An antibody Fv against an archaeal TusA family sulfurtransferase

The target was an archaeal protein of the TusA family, whose members are small sulfur carriers.

Target sequence: MVEVLDCKGMMCPMPIVQLAKKMRTMKVGDELELLSDDVGSREDVPSWCQRTGNQLVEAKESGGVFSYRIRKLK

Starting heavy and light variable domains: VH: QVQLKESGPGLVAPSQSLSITCTVSGFPFTDSLDNWIRQPPGKGLEWLGMINSRGKTSYNSALKSRLSITKDNSKSQVFLKMNSLQTDDTARYYCARRDYTEQSDSRKFYWGQGTLVTVSA VL: DIQMTQTTSSLSASLGDRVTISCRASHDIDGFLNWYQQKPDGTLKLLIYYADRLYSGVPSRFSGSGSGTDYSLTISNLEQEDVATYFCQQQYDSTYTFGGGTKLEIK

The two are predicted to dock like this:
Amino acid sequence: MVEVLDCKGMMCPMPIVQLAKKMRTMKVGDELELLSDDVGSREDVPSWCQRTGNQLVEAKESGGVFSYRIRKLK
Amino acid sequence: QVQLKESGPGLVAPSQSLSITCTVSGFPFTDSLDNWIRQPPGKGLEWLGMINSRGKTSYNSALKSRLSITKDNSKSQVFLKMNSLQTDDTARYYCARRDYTEQSDSRKFYWGQGTLVTVSA
Amino acid sequence: DIQMTQTTSSLSASLGDRVTISCRASHDIDGFLNWYQQKPDGTLKLLIYYADRLYSGVPSRFSGSGSGTDYSLTISNLEQEDVATYFCQQQYDSTYTFGGGTKLEIK
Repeated sequence: MVEVLDCKGMMCPMPIVQLAKKMRTMKVGDELELLSDDVGSREDVPSWCQRTGNQLVEAKESGGVFSYRIRKLK
Repeated sequence: QVQLKESGPGLVAPSQSLSITCTVSGFPFTDSLDNWIRQPPGKGLEWLGMINSRGKTSYNSALKSRLSITKDNSKSQVFLKMNSLQTDDTARYYCARRDYTEQSDSRKFYWGQGTLVTVSA
Repeated sequence: DIQMTQTTSSLSASLGDRVTISCRASHDIDGFLNWYQQKPDGTLKLLIYYADRLYSGVPSRFSGSGSGTDYSLTISNLEQEDVATYFCQQQYDSTYTFGGGTKLEIK
């Protein structure tokens, strides 16, 4: 079961800040789903994953809501 | 090319309100994050606030009670209103924009030239 | 709010030098830091975002580094056009505070 981190209503960069905080509590191999309605997340989430060495498994958009499935690798 | 131009009153009396317009030209995207920043003469930059593509705002906490940022996408304009001006609000006021693209992996960021607002009796 | 400190307000260097400008945050900002250049005529440009990502069109002699509370902008092979004031800005919370700036001059 993938835990959902709901960051709808937050302005860039707050969804990424919440992602980083949540990832500190997770184990390597765990996944989460990040939800955002801030269009800046489209650039910021992949950039965060690349910078931190974590995997962006999937990115989806529907109805102005972006969904990112992220796996902790480090 | 995307260009930002601030238009403001120049001179304002103390206790009055400031209204500045940032006009964006040159084929901007509709999805943007728009910022207002000011710089008092001879001093550093002070972030005032921002408005995102959904109209949500965030403000400098020390100034929040005096600030309002709005926008009109149909005119490609962003507005700053600041109430209860004092002489230490004299500054060059800038707008700055992060444009979002659907297919770009590079950031698009633009500054206006700034407009001087002097608060004097 | 997160306070940003640039302890060096003015820096003088020679053409071709390597210079480093420091920026310290009052709280861990996890690399959510930008660098801006303000030319003497007042023109502002973004140089670096996410602490170490070079903005498009910025010369590769500019680089950013740092983590946690301590960040740096490095300019290698200093050129006359690099005479400017450099500002850091945190974007970790919803209030985007600037550092006080570091003025770079050529001696």

The site combined a loop bearing M11, C12 and P13, a helix presenting I16, V17, A20 and R24, and a second helix running from V39 past the acidic E43 and D44 to R51. Antibody residues are marked heavy or light here, and unmarked residues belong to the target. Numbering is sequential along each chain. All structures and binding effects came from a predictive model, with nothing measured.

In the starting design, heavy M50, N52 and K56 surrounded M11, heavy R98 and R107 paired with E43 and D44, and heavy Y100 lay over V39 and G40. Light F32 and Y92 covered the first helix, while light Y50 reached the second. Each variant was compared with the template, the best design at that point.

The first variant combined heavy R98H and Y100N, and its predicted grip on the target loosened greatly. No reliable pose emerged. Histidine is shorter than arginine and mostly neutral, so it probably could not sustain the salt bridges to E43 and D44, while asparagine offered little to cover V39 and G40. Both mutations were dropped.

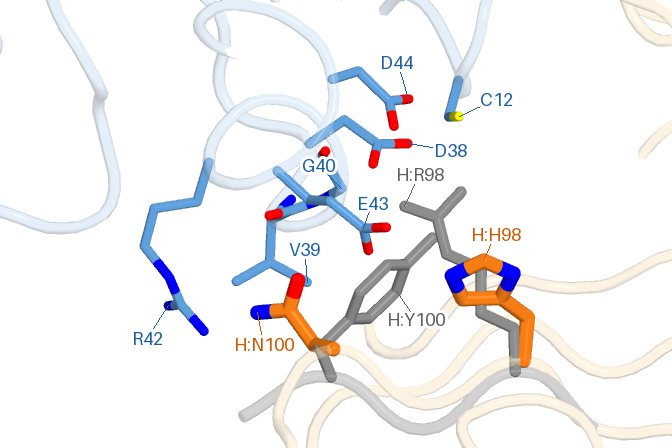
Heavy R98H and Y100N, laid onto the earlier pose near V39, G40, E43 and D44, with old side chains gray, new ones orange and target residues blue. Each close-up shows one of several predicted models, with close polar atoms joined by dashes; only those that persist from model to model count as bonds in the text.

Heavy D105I with light Y96F was expected to bind more strongly, and became the template. Light F96 gave up the tyrosine's hydrogen bond to the C12 backbone but stayed against P13, a nonpolar surface suited to a plain ring. Heavy position 105 had no stable contact before or after. Elsewhere, heavy R54 bonded to the D37 backbone, light F32 reached A20 and light D52 met R51. Neither mutation could be credited alone.

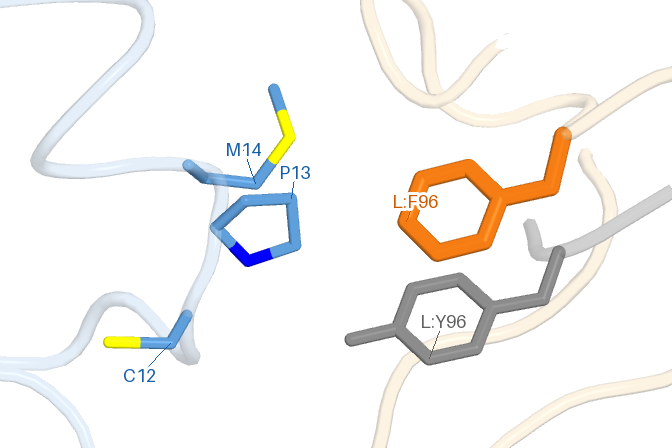
Light Y96F beside C12, P13 and M14.

For light G31D with D52Y, the estimated affinity was lower than the template's. Light D31 formed a salt bridge with R51, which glycine had only grazed, and Y52 remained against that arginine without the aspartate's charge. However, light D30 lost its backbone hydrogen bond to R51, light Y50 its bond to D44, and heavy K56 its contact with M11. The rearrangement may have outweighed the new ion pair.

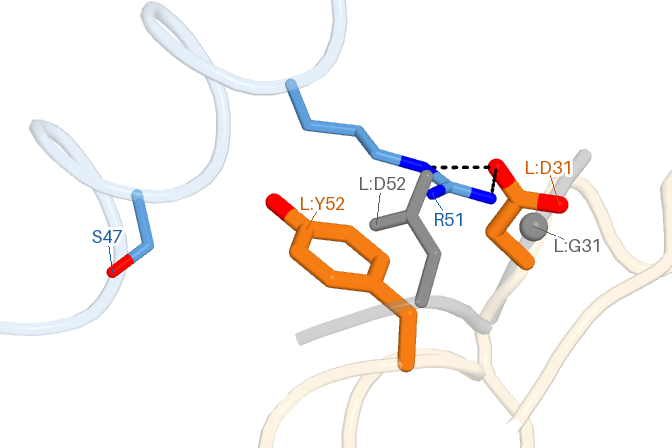
Light G31D and D52Y near S47 and R51.

Heavy T57M with Y100L was predicted to bind about as well as the template, which was retained. Heavy position 57 stayed at the fringe of M11. Heavy L100 covered V39 and G40 as tyrosine had and added a backbone hydrogen bond to R42, which also paired with heavy D31. A sizable aliphatic group apparently could replace the ring.

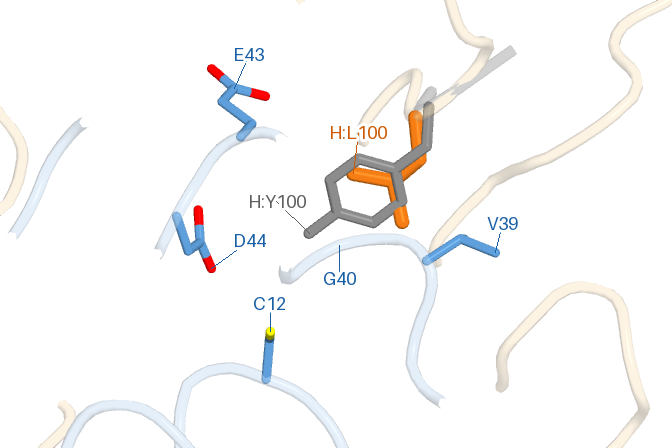
Heavy Y100L near V39, G40, E43 and D44.

With heavy E102Y and light Y50V, the modelled grip loosened. Heavy position 102 made no lasting contact in either form. Light Y50 had hydrogen-bonded to D44 and rested against D44 and S47, whereas the short valine met only R51, and light D30 and D52 lost their contacts with that arginine. Reduced reach along the helix was a plausible cause.

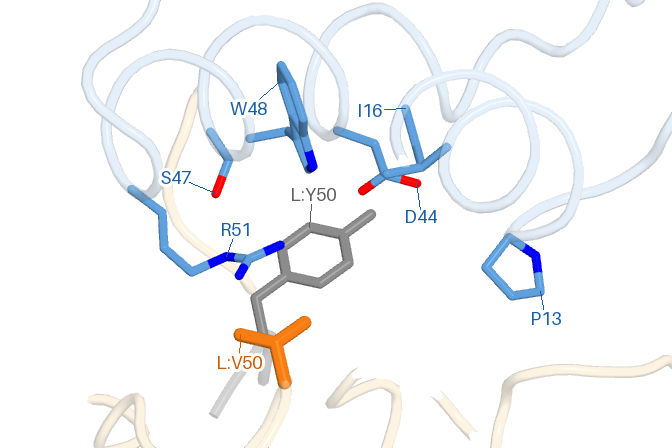
Light Y50V among D44, S47, W48 and R51.

Light Y50H with F96L was likewise expected to show weaker binding. Light H50 hydrogen-bonded to S47 but left D44, while L96 still touched P13. Light D30 gained a salt bridge to R51, but light F32 shifted from V17 and A20 toward W48. The smaller side chains may have seated the light chain less well on the first helix.

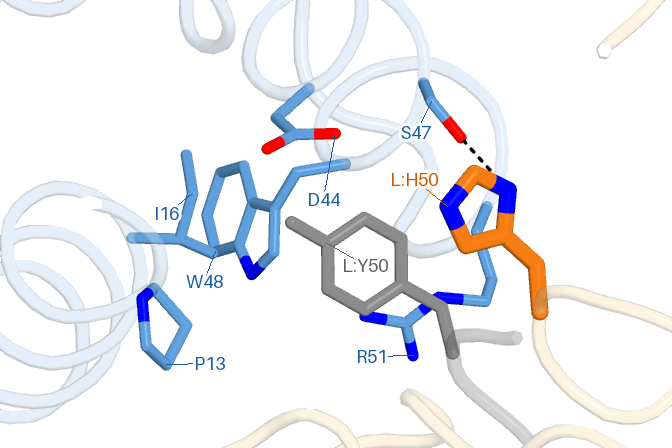
Light Y50H near D44, S47 and W48.

The next variant joined heavy R54T to light Y49H, Y50H and R53K, and its affinity was estimated to be lower. Heavy T54 lost the arginine's hydrogen bond and salt bridge to D37, although heavy K56 picked up that acid. Light H49 remained peripheral, H50 touched D44 without a hydrogen bond, and K53 kept the bond to Q50. This left the template unchanged and again suggested that smaller residues served light position 50 poorly.

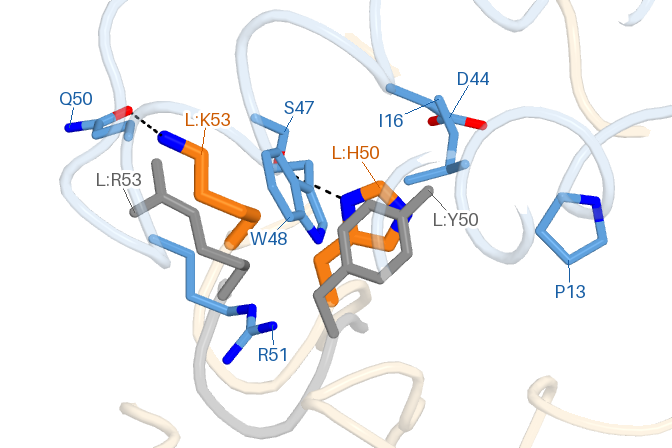
Light Y50H and R53K near D44, S47 and Q50.

Heavy K56Q and T57I with light F32L and R53T were predicted to bind far less tightly, and the model could not place the complex with confidence. In the template, heavy K56 lay along G9 and M11, heavy T57 skirted M11, light F32 covered I16, V17 and A20, and light R53 bonded to Q50. Shrinking the phenylalanine on its hydrophobic patch was one possible cause among several.

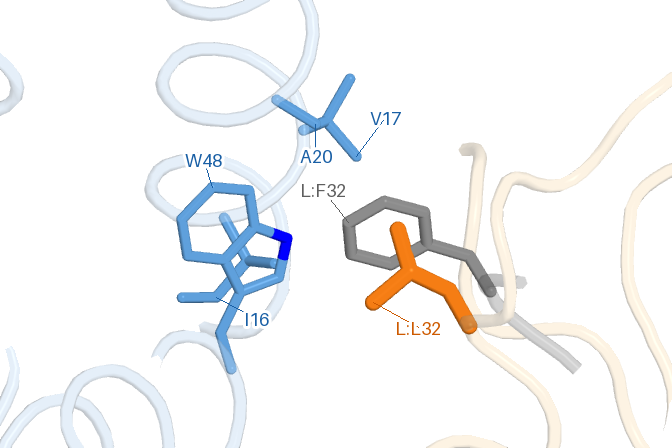
Light F32L facing I16, V17, A20 and W48.

When heavy K56Q was paired with heavy Y100S, the computed grip again loosened greatly. Heavy Q56 only brushed G9, M11 and D37, and S100 scarcely reached V39. Heavy R98 also lost its salt bridge to E43. Lysine's long methylene chain and tyrosine's ring had both supplied nonpolar surface, which the shorter polar replacements presumably lacked.

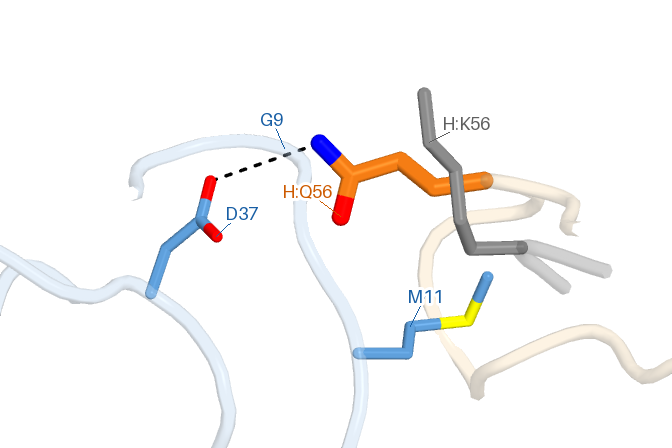
Heavy K56Q near G9, M11 and D37.

Heavy Y100F and S106K with light G31D and R53T were expected to show stronger binding, and all were carried forward. Heavy F100 settled against G40 and E43, with K106 at the edge of E43. Light D31 lay against R51 and formed a salt bridge, this time with light D52 still present. Light T53 gave up Q50, and light Y50 exchanged D44 for a backbone hydrogen bond to R51, so neither old bond was indispensable. Better charge matching may have helped, although G31D and R53T had each appeared in a variant predicted to be weaker.

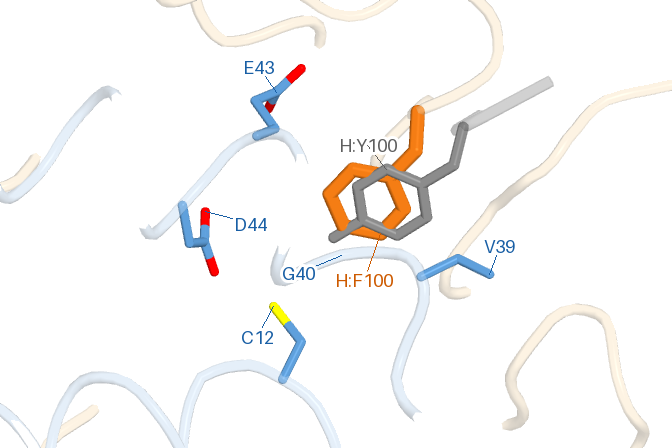
Heavy Y100F near V39, G40 and E43.

For heavy S32T with light T95P, the estimated affinity was higher, and this variant became the template. Neither position made a steady contact before or after. Heavy K56 gained a hydrogen bond to the G9 backbone, while heavy Q103 left R42. The contacts did not readily explain the gain, though proline might have steadied the loop carrying light F96.

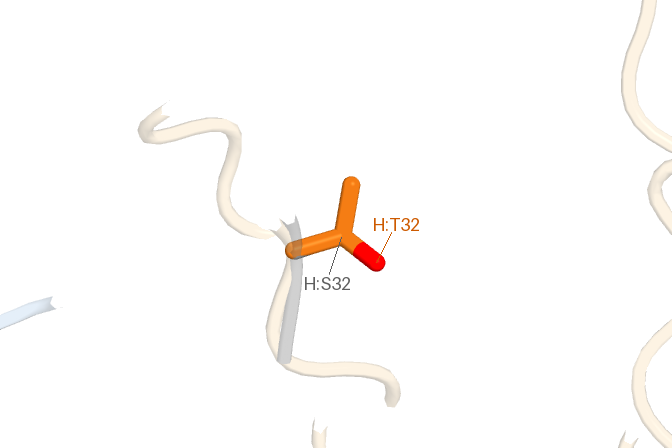
Heavy S32T, with no target residue near enough to be drawn.

Light Y49D with F96Y was predicted to bind less tightly. Framework residue light Y49 had grazed S47, and aspartate made no stable contact. The restored light Y96 met P13, but lost phenylalanine's contact with M14 and did not recover the bond to C12. Heavy I105, by now resting on P46 and S47, lost both. The result fitted a preference for phenylalanine at light 96 without isolating it.

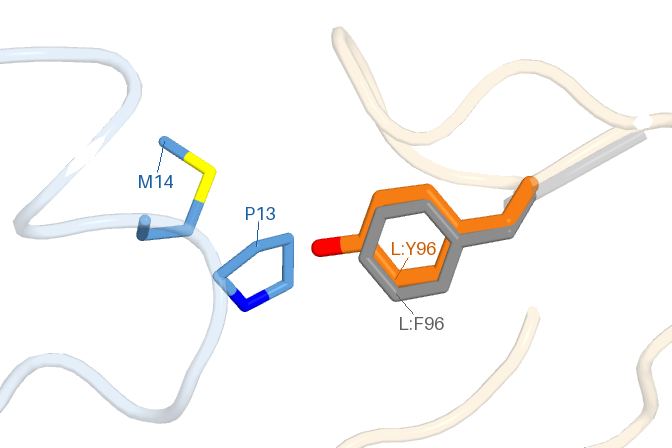
Light F96Y beside P13 and M14.

With heavy I105L and K108R, the modelled grip neither tightened nor loosened, and the template stood. Heavy L105 covered P46 and S47 as its isomer had. Heavy R108 turned a glancing contact with E43 into a salt bridge, perhaps of little value because heavy R98 already served that acid.

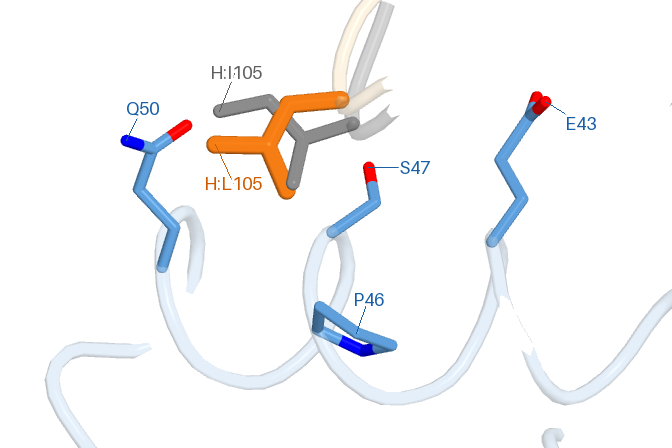
Heavy I105L near P46 and S47.

Heavy K106R with light D28Q was expected to bind on par with the template and was not adopted. Heavy R106 remained marginal to E43. Light Q28 lost the salt bridge to R24, possibly at little cost because light D30 also paired with that arginine in the template.

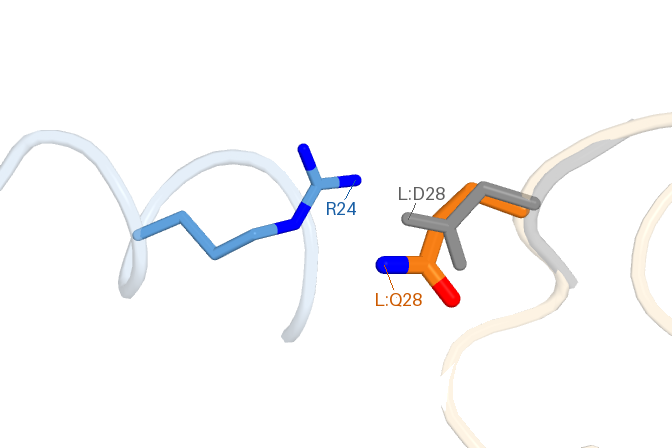
Light D28Q beside R24.

For heavy L33P with light D28I, A51P and Y92E, the estimated affinity was far lower, and no dependable pose was found. The mutations removed heavy L33 from C12, the light D28 charge from R24, and the light Y92 ring from V17 and K21. Light A51 had hardly reached R51. Glutamate would be a poor cover for valine, and the prolines may have distorted their loops.

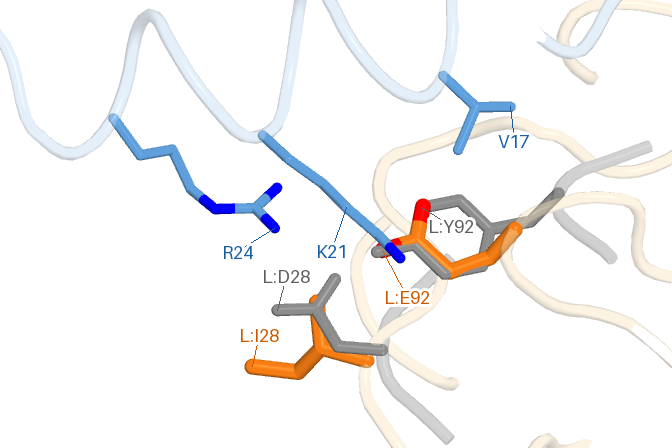
Light Y92E and D28I near V17, K21 and R24.

Heavy R54Y, S58K and R107P with light D52W were predicted to bind less tightly. The heavy positions had only slight contacts in this template, with D37, M11 and the E43 and D44 pair respectively, and gained nothing firmer. Light W52 lay against R51 but could not keep the aspartate's salt bridge, and light D31 lost R51 too. As with the earlier tyrosine, an aromatic residue seemed a poor exchange for this acid.

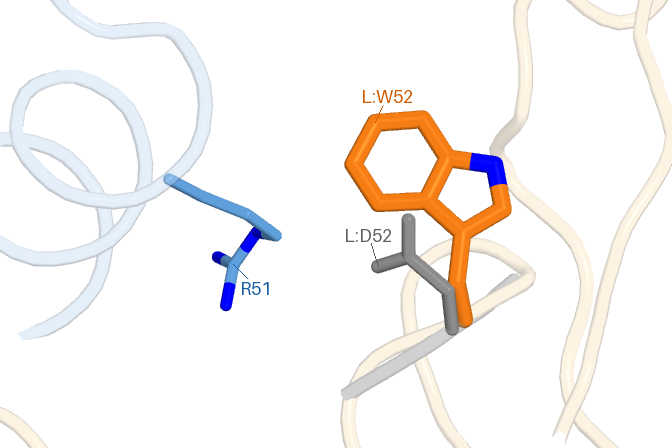
Light D52W beside R51.

The best design was therefore the template established by heavy S32T and light T95P. It also carried heavy Y100F, D105I and S106K and light G31D, R53T and Y96F. Its modelled interface was confident, and its predicted binding was far better than that of the starting design.

Final sequences: VH: QVQLKESGPGLVAPSQSLSITCTVSGFPFTDTLDNWIRQPPGKGLEWLGMINSRGKTSYNSALKSRLSITKDNSKSQVFLKMNSLQTDDTARYYCARRDFTEQSIKRKFYWGQGTLVTVSA VL: DIQMTQTTSSLSASLGDRVTISCRASHDIDDFLNWYQQKPDGTLKLLIYYADTLYSGVPSRFSGSGSGTDYSLTISNLEQEDVATYFCQQQYDSPFTFGGGTKLEIK

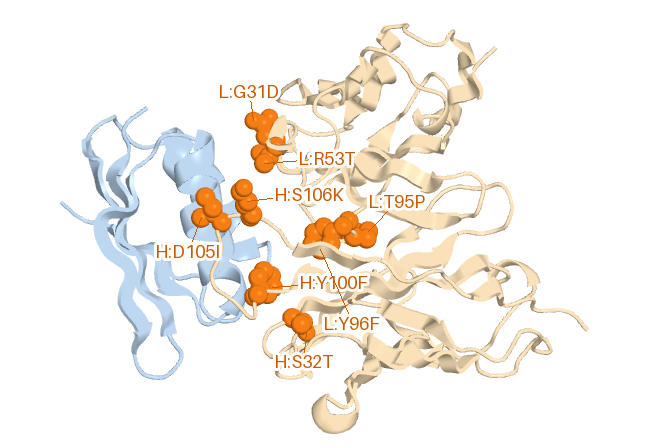
The final complex, with the target pale blue, the antibody pale orange and side chains that differ from the start as orange spheres.

Because mutations always came in groups, the preferences at single positions remained inferences. The predictions favored substantial nonpolar side chains over the target's uncharged patches: phenylalanine, tyrosine or leucine at heavy 100 near G40, isoleucine or leucine at heavy 105 over P46 and S47, phenylalanine at light 96 against P13 and M14, and the rings of light F32 and Y92 on the helix around V17. They also favored matched charges, with heavy R98 facing E43 and D44, light D31 and D52 flanking R51 beside light Y50, and an acid near R24. The long heavy K56 suited G9 and M11. The changes to avoid, on these predictions, were small polar residues at heavy 100, shortening heavy 56, heavy 98 or light 50, and aromatic replacements for light D52. An added salt bridge did not by itself ensure better predicted binding.